Tuning a minibinder against a tetratricopeptide repeat protein

The target was a tetratricopeptide repeat group 5 domain-containing protein from Actinomycetes, possibly represented here by just one domain. Its binding site lay mostly on helices, with one region rich in charged side chains and a neighboring surface of alanines, leucines and phenylalanines.

Target sequence: MTTWQSRIDDVWARADEVEPSELVRLVDEAVGDAPAGPAAFERAGSFDATDRPELAEPLYREALRHRLDPEVRARAVIQLASTVRNLGRPDEAVTLLTDLLDDDAAGLGDAAVAFRALALADLGDERRGLADVLAAFAPHLPAYTRSVSAYAEELGAQGTKR

Starting binder, 74 residues: MRRRRRSSSKRRRLFLMFRRMFRLAKEVRRASSSSSSSSSSSSDAIDAAKARLSELIAEFLAEIISEILEEEEE

The two are predicted to dock like this:
């Protein structure tokens, strides 16, 4: 009756309540009969969440070598980008997320922009990163959408855009 | 020496926020399309999930902006 997806969701719901090595073990156990791509994705996340980005990176890359549902693929690219940023490669994170946004972010474009903005800030391009975040999230702001969108456009035009 | 990297709790918090936002968005979508219960109790669960999702989106945005503006980079 219990699917591997349901077991995985239960483990992540308790992530704050277990020791790091226990979280990794529980995720590994919960993936059970999951296909290899999704299994690698979830295992990568367990290392990502427990401050082991060097172990997470190869597993995210393994997951992406499999055929994944578009939403899972987009999540894997976003989390890989966050991981490589944490490993001191923010320029690679920008490339990964720019390529995802140009290809198919599967409805996760706002999240991809947000994580790219963090990498841009690491590279000293905070103004561009902030402009991108404000533009992406303005439609979700009930009272100020037009004003925030206009400000984001002006901020992005101030010398970093060609 | 000072910490050379961002706090692991900040990285972990963003990871978990993103995962929860995705999960809640799926829950809202699934509850809206496949519910067979009466309108009253299903509507309450959907409204609760939407409220939690809105809160997570706001927290995520605030955390992203805070980190962009942070000046403790090495």
């Amino acid at each position: 009756m219990t699917t591997w997806q349901s077991r995985i969701d239960d483990v992540w719901a308790r992530a704050d309540e277990v020791e790091p090595s226990e979280l990794v073990r529980l995720v590994d156990e919960a993936v059970g009969d999951a296909p290899a791509g999704p299994a690698a994705f979830e295992r990568a996340g367990s290392f990502d969440a427990t401050d082991r980005p060097e172990l997470a990176e190869p597993l995210y890359r393994e997951a992406l070598r499999h055929r994944l549902d578009p939403e899972v693929r987009a999540r894997a690219v976003i989390q890989l980008a966050s991981t490589v940023r944490n490993l001191g490669r923010p320029d690679e994170a920008v490339t990964l997320l720019t390529d995802l946004l140009d290809d198919d972010a599967a409805g996760l474009g706002d999240a991809a922009v947000a994580f790219r903005a963090l990498a841009l800030a690491d590279l000293g391009d905070e103004r561009r990163g902030l402009a991108d975040v404000l533009a992406a999230f303005a439609p979700h702001l009930p009272a100020y959408t037009r004003s925030v969108s206009a400000y984001a456009e002006e901020l992005g035009a101030q010398g970093t855009k060609r | 020496m000072r910490r050379r990297r961002r706090s692991s709790s900040k990285r972990r918090r963003l990871f978990l926020m993103f995962r929860r936002m995705f999960r809640l968005a799926k829950e809202v979508r699934r509850a809206s399309s496949s519910s067979s219960s009466s309108s009253s109790s299903s509507s309450d669960a959907i409204d609760a999930a939407k409220a939690r999702l809105s809160e997570l989106i706001a927290e995520f945005l605030a955390e992203i902006i805070s980190e962009i503006l942070e000046e403790e980079e090495e």

The binder engaged the site through two helices. On the first, Phe15 lay against target Trp12 and Ala49, Phe18 nestled among target Ile78, Leu108 and Phe115, and several arginines paired with acidic target residues. On the second, Phe60, Ile64 and Ile68 covered the hydrophobic surface around target Ala114, Leu118 and Leu130.

Each round applied mutations to the baseline, meaning the best binder so far. All structures and effects on binding described here were computational predictions, and none was measured.

Round 1 introduced I57T/F60M/I64V, which left predicted binding about the same. Binder Val64 still touched target Ala114 and Leu118, while Met60 met target Ala111 in place of Ala114, Phe115 and Phe137. Binder Thr57 traded target Phe137 for Asp110 and His140, and binder Ala58 took up contact with that ring. The helix seemed able to rearrange around these side chains, but the starting design remained the baseline.

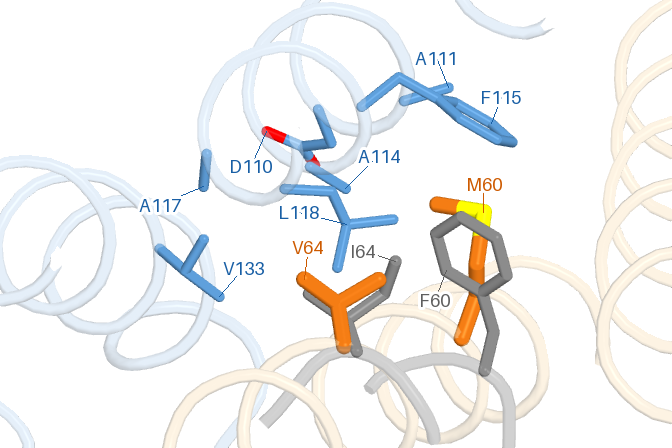
I64V and F60M near target Ala111, Ala114, Phe115 and Leu118, with old side chains in gray, new ones in orange and target residues in blue. Here and below, any dashes link polar atoms that lie close in one sampled model; only those that persist from model to model count as bonds in the text.

In round 2, R11Y/F18Y/E67D/I68K was predicted to weaken binding sharply. No reliable bound structure emerged, leaving only the old contacts as clues. Binder Arg11 and Glu67 had formed salt bridges with target Asp51 and Arg85, while Phe18 and Ile68 had largely nonpolar partners. Disturbed charge pairs, a buried hydroxyl or a buried lysine could each have contributed.

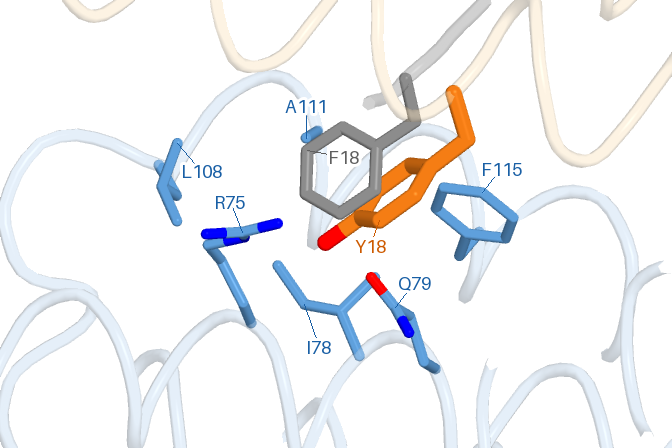
F18Y among target Arg75, Ile78, Gln79, Leu108 and Phe115.

Round 3 tried R11M/F18I/R23N, and predicted binding fell steeply. Binder Met11 lost the salt bridge to target Asp51, and Asn23 no longer reached target Asp9. Of the broad target pocket that binder Phe18 had filled, isoleucine retained only Phe115. Binder Phe15 also came away from target Trp12, suggesting a general loosening of the first helix.

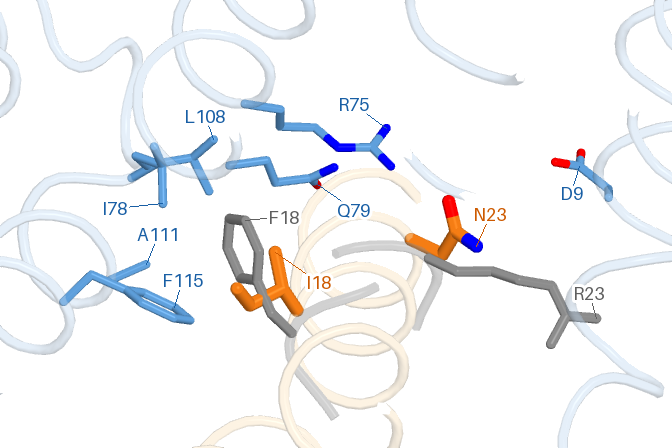
F18I and R23N with target Asp9, Ile78, Leu108 and Phe115.

R5T/F60K/I68Y, in round 4, was predicted to weaken binding greatly, and the binder could not be placed with confidence. Its Arg5 had only grazed target Asn86, making the other mutations likelier causes. Lysine would bring a charge to target Phe115 and Phe137, while tyrosine might crowd the space binder Ile68 had occupied beside target Ala117 and Ala121.

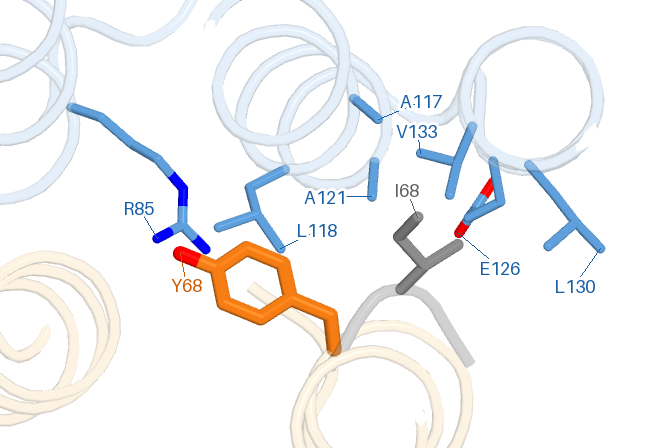
I68Y laid onto the baseline pose, near target Ala117, Ala121, Glu126 and Leu130.

Round 5 made R5M/L14T/R23A, which was predicted to weaken binding. Binder Thr14 touched target Phe115 where leucine had merely brushed Leu118, and Met5 found no lasting partner. Meanwhile, target Asp9 lost both its contact with binder position 23 and its salt bridge to binder Arg19. Those losses plausibly outweighed the new packing.

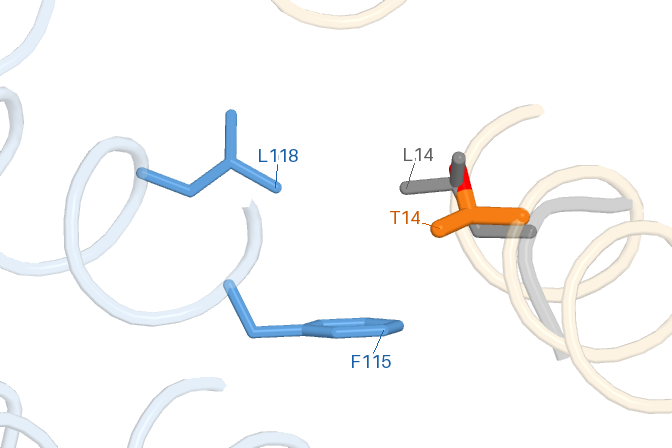
L14T beside target Phe115 and Leu118.

With R12H/F22Q/I64F/I68Q in round 6, predicted binding became much weaker, and the bound arrangement was uncertain. Binder Arg12 had paired with target Asp16, a role that mostly neutral histidine would fill poorly. The glutamines replaced hydrophobic packing residues, and a ring at binder position 64 may have been too bulky against target Ala114 and Leu118.

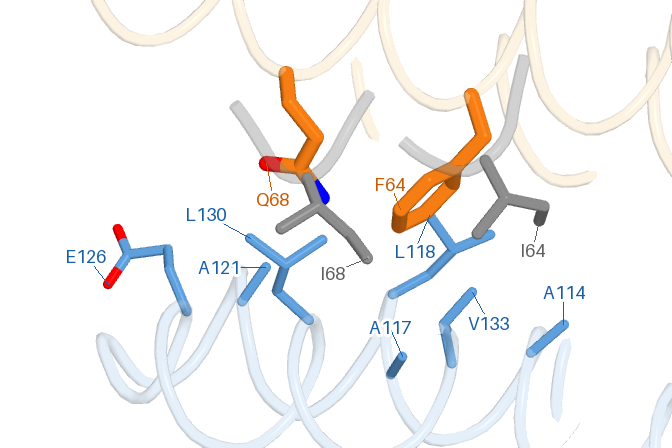
I68Q and I64F laid onto the baseline pose, facing target Ala114, Leu118, Ala121 and Leu130.

Round 7 brought F18L/L56V/I64V, with little change in predicted binding. Binder Leu18 kept only target Arg75 and Gln79 from the ring's former partners, Val64 preserved its packing, and position 56 stayed off the interface. New contacts elsewhere, including a hydrogen bond from binder Ser54 to target His140, may have compensated. The mutations were not kept.

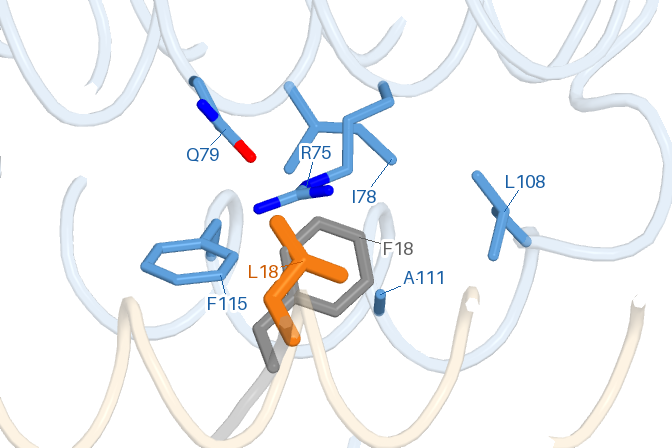
F18L with target Arg75, Ile78, Gln79 and Phe115.

Round 8 tested F15Y/F18Y/R23H/I65K, which was predicted to weaken binding severely and gave no dependable complex. Both binder phenylalanines had been closely surrounded by target residues, perhaps leaving little room for hydroxyls. Lysine also put a charge where binder Ile65 had rested on target Leu130, so the tyrosines could not be singled out.

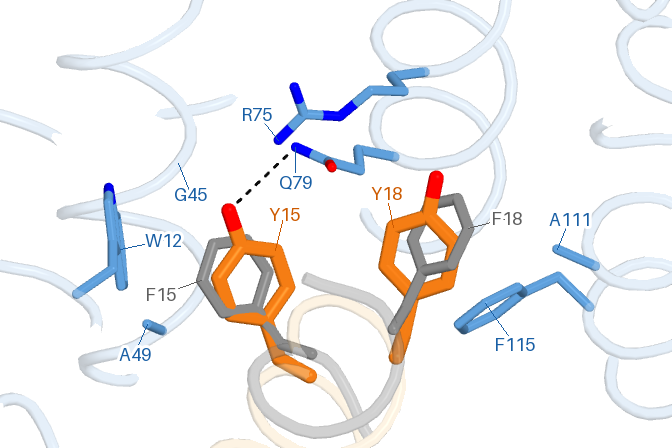
F15Y and F18Y near target Trp12, Ala49, Gln79 and Phe115.

In round 9, F15W/F18L/R20E/F22Y lowered predicted binding strength. Binder Trp15 gained a hydrogen bond to target Asp48 but lost target Trp12 and Gly45. Binder Leu18 only skimmed its pocket, Tyr22 lacked the old contact with target Glu71, and the charge reversal at position 20 removed a salt bridge to target Asp16. The added hydrogen bond apparently could not offset all this.

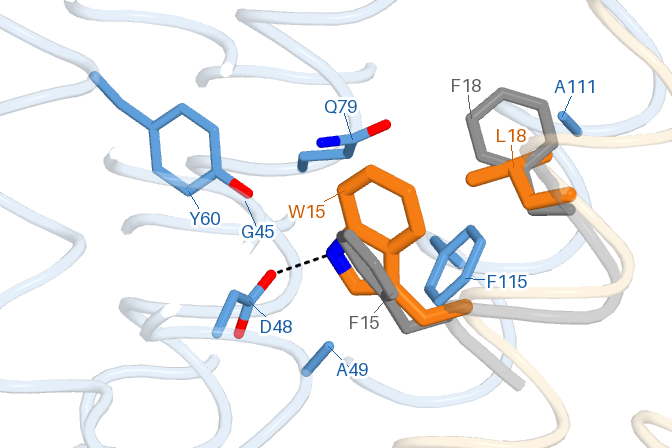
F15W and F18L near target Gly45, Asp48, Ala49, Gln79 and Phe115.

F15S/I64Y/I65M followed in round 10 and was predicted to weaken binding by a wide margin. Without a trustworthy structure, the cause remained open. Serine would leave much of the space beside target Trp12 and Ala49 empty, whereas tyrosine might overfill the space against target Ala114 and Leu118. Methionine at least kept binder position 65 nonpolar.

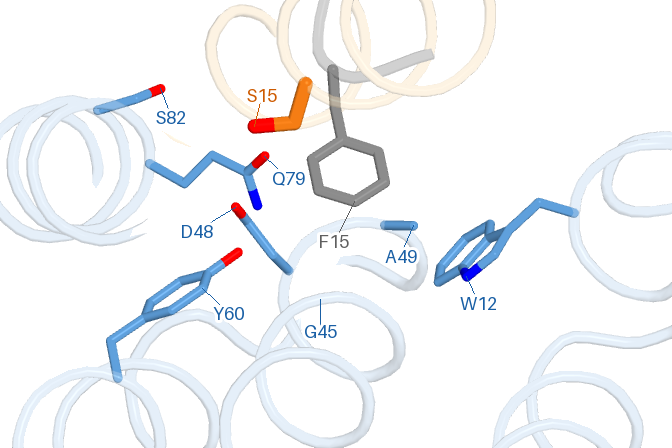
F15S laid onto the baseline pose, among target Trp12, Gly45, Asp48, Ala49 and Gln79.

Round 11 introduced F22Y/A25R/S54D, which was predicted to strengthen binding. Binder Tyr22 preserved the ring's packing against target Glu71, Arg75 and Leu108 and added a hydrogen bond to that glutamate. Binder Arg25 formed a salt bridge with target Asp110 where alanine had made no steady contact, and Asp54 just reached target His140. Adding polar contacts while retaining packing was a plausible source of the gain. This design became the baseline.

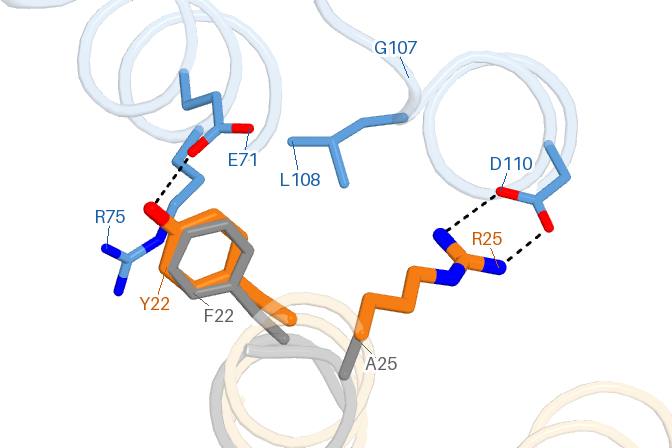
F22Y and A25R with target Glu71, Arg75, Leu108 and Asp110.

Round 12 applied S8H/F15K/R19F/I68K, and modelled binding was far weaker, with no clear placement on the target. Phenylalanine could not maintain the charge pairing of binder Arg19, and lysines replaced the well-packed binder Phe15 and Ile68. Position 68, facing target Ala117 and Ala121, had also been mutated in several earlier designs that fared this way.

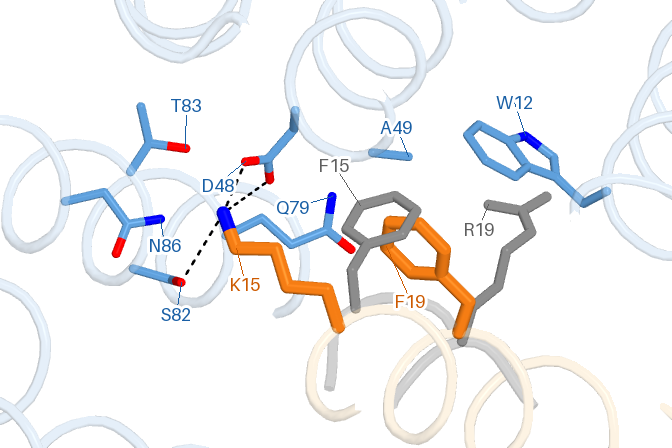
F15K and R19F near target Trp12, Asp48, Ala49 and Gln79.

In round 13, I57T/I64V/E72M was predicted to strengthen binding. Binder Glu72 had sat close to target Glu126, and methionine kept that contact without the like charge. Binder Val64 held its target partners, Thr57 kept target His140 but lost Phe137, and Arg25 switched from target Asp110 to target Glu71 and the Ala106 backbone. Relief of repulsion was a reasonable explanation, since I57T and I64V had appeared in a neutral round, though E72M was not tested alone. All three were carried forward.

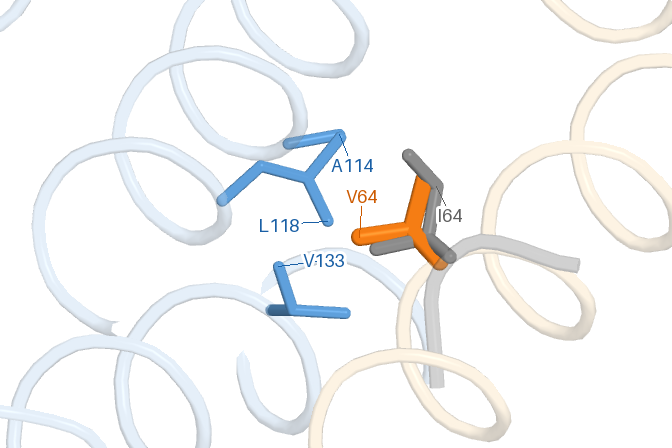
I64V against target Ala114, Leu118 and Val133.

Round 14 tried R11H/L14T/F18L/E71Q, which weakened predicted binding. Binder His11 made new hydrogen bonds to target Asp48, Ser82 and Asn86, but Leu18 retained only target Gln79, and Thr14 remained peripheral. Binder Gln71 shed the repulsion from target Asp122 at the price of a salt bridge to target Arg85. The lost packing and pairing may have tipped the balance.

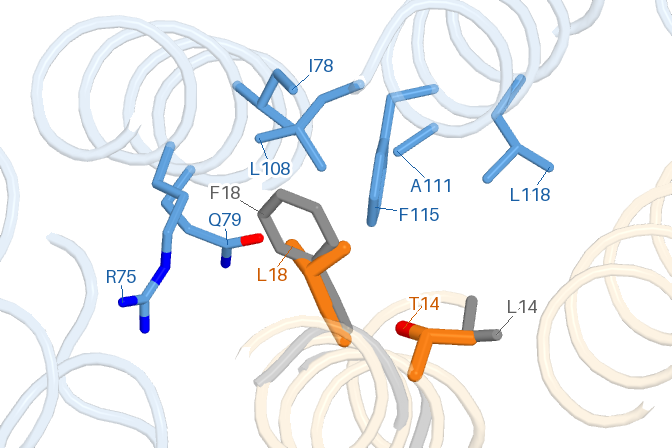
F18L and L14T near target Ile78, Gln79, Phe115 and Leu118.

For round 15, R11L/R19Q/L61N/E71F was predicted to weaken binding. Binder Gln19 hydrogen-bonded to target Arg75 but gave up the salt bridge to target Glu42. Binder Asn61 kept target Phe137 while losing Asp110 and Ala136, and its polar amide probably suited that ring less than leucine had. Binder Leu11 still touched target Asn86, and Phe71 exchanged the bridge to target Arg85 for packing around target Ala121.

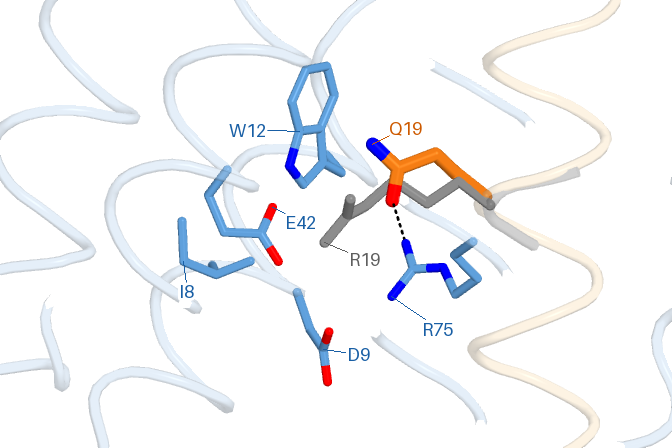
R19Q with target Asp9, Trp12, Glu42 and Arg75.

Round 16 made S8K/L56A/F60L/E71K, and predicted binding strengthened. Binder Lys8 turned a simple contact with target Asp51 into a salt bridge. Binder Glu71 had been attracted to target Arg85 but repelled by target Asp122; lysine instead paired with that aspartate and lay against target Ala121. Binder Leu60 kept only target Ala111, and Ala56 stayed clear of the target, so better charge matching seemed the likeliest benefit. This became the baseline.

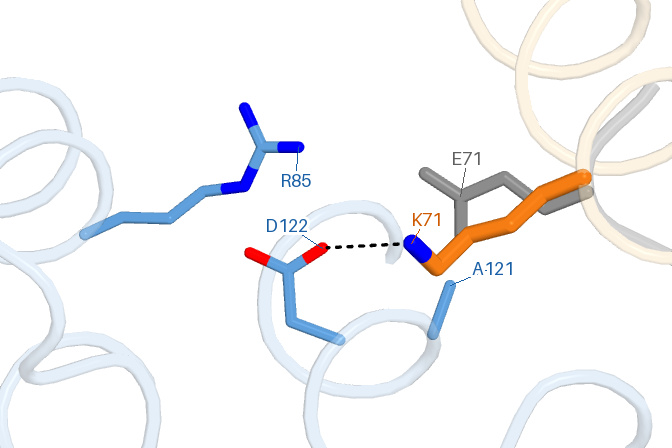
Binder mutation E71K beside target Arg85, Ala121 and Asp122.

In round 17, S7K/F15R/F18L left predicted binding essentially level and was not adopted. Binder Lys7 had no steady partner, and Leu18 touched only target Phe115. Binder Arg15 lost most of the ring's packing but hydrogen-bonded to the backbone of target Ala49. Binder Tyr22 shifted to target Gln79 and Leu108, although the contacts did not fully explain why losing both rings cost so little.

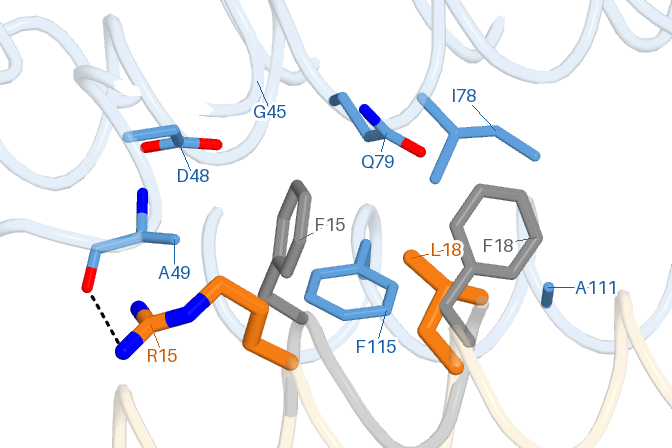
F18L and F15R near target Asp48, Ala49, Gln79 and Phe115.

Round 18 tested F15R/F18L/S38G, again with no appreciable change in predicted binding. Gly38, in the binder's loop, made no steady target contact, just like the serine before it. Binder Arg15 again bonded to the target Ala49 backbone and Leu18 met target Phe115, supporting the idea that this pair offered a comparable alternative fit. The baseline stayed in place.

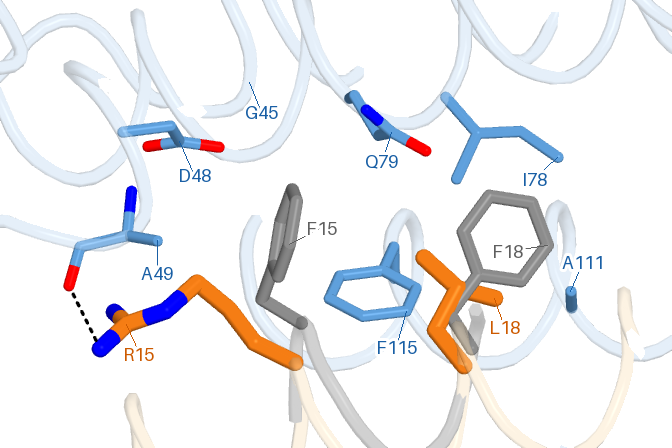
F18L and F15R with target Gly45, Ala49, Ile78, Ala111 and Phe115.

The best design overall came from round 16 and combined F22Y/A25R/S54D, I57T/I64V/E72M and S8K/L56A/F60L/E71K. It was predicted to bind far more strongly than the start, with a confidently modelled interface.

Final binder: MRRRRRSKSKRRRLFLMFRRMYRLRKEVRRASSSSSSSSSSSSDAIDAAKARLDEATAELLAEVISEILEKMEE

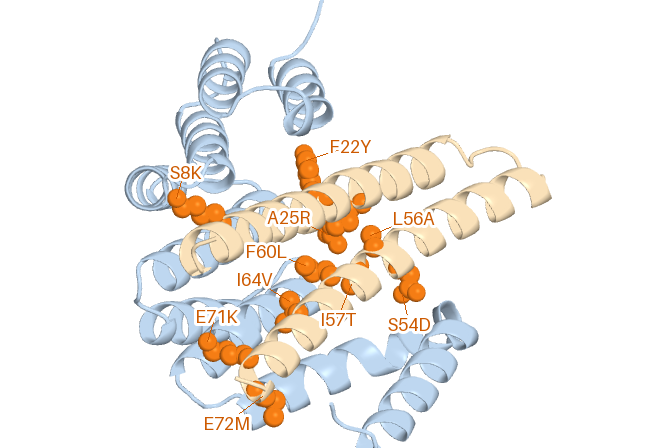
The whole final complex, with the target in pale blue, the binder in pale orange and side chains that differ from the start as orange spheres.

Along the binder's first helix, the predictions favored positive charges surrounding an aromatic center. In the final model, binder Lys8 and Arg11 paired with target Asp51, Arg12 with target Asp16, Arg19 with target Glu42, Lys26 with target Asp9, and Arg25 and Arg29 with target Glu71. Binder Phe15, Phe18 and Tyr22 supplied the main packing. Leucine at 18 could be tolerated, including alongside arginine at 15, but brought no gain.

Along the second helix, they favored aliphatic binder residues: Leu60, Leu61, Val64, Ile65 and Ile68 over the target's hydrophobic surface. At its end, they preferred lysine at binder position 71 facing target Asp122 and neutral methionine at 72 beside target Glu126.

The predictions argued against large rings at binder positions 64 and 68, charged or amide side chains at 60, 61, 65 and 68, tyrosine at 15 or 18, serine or lysine at 15, and removal of the arginines facing target acids. Because mutations always came in groups, these preferences described combinations more firmly than any single residue.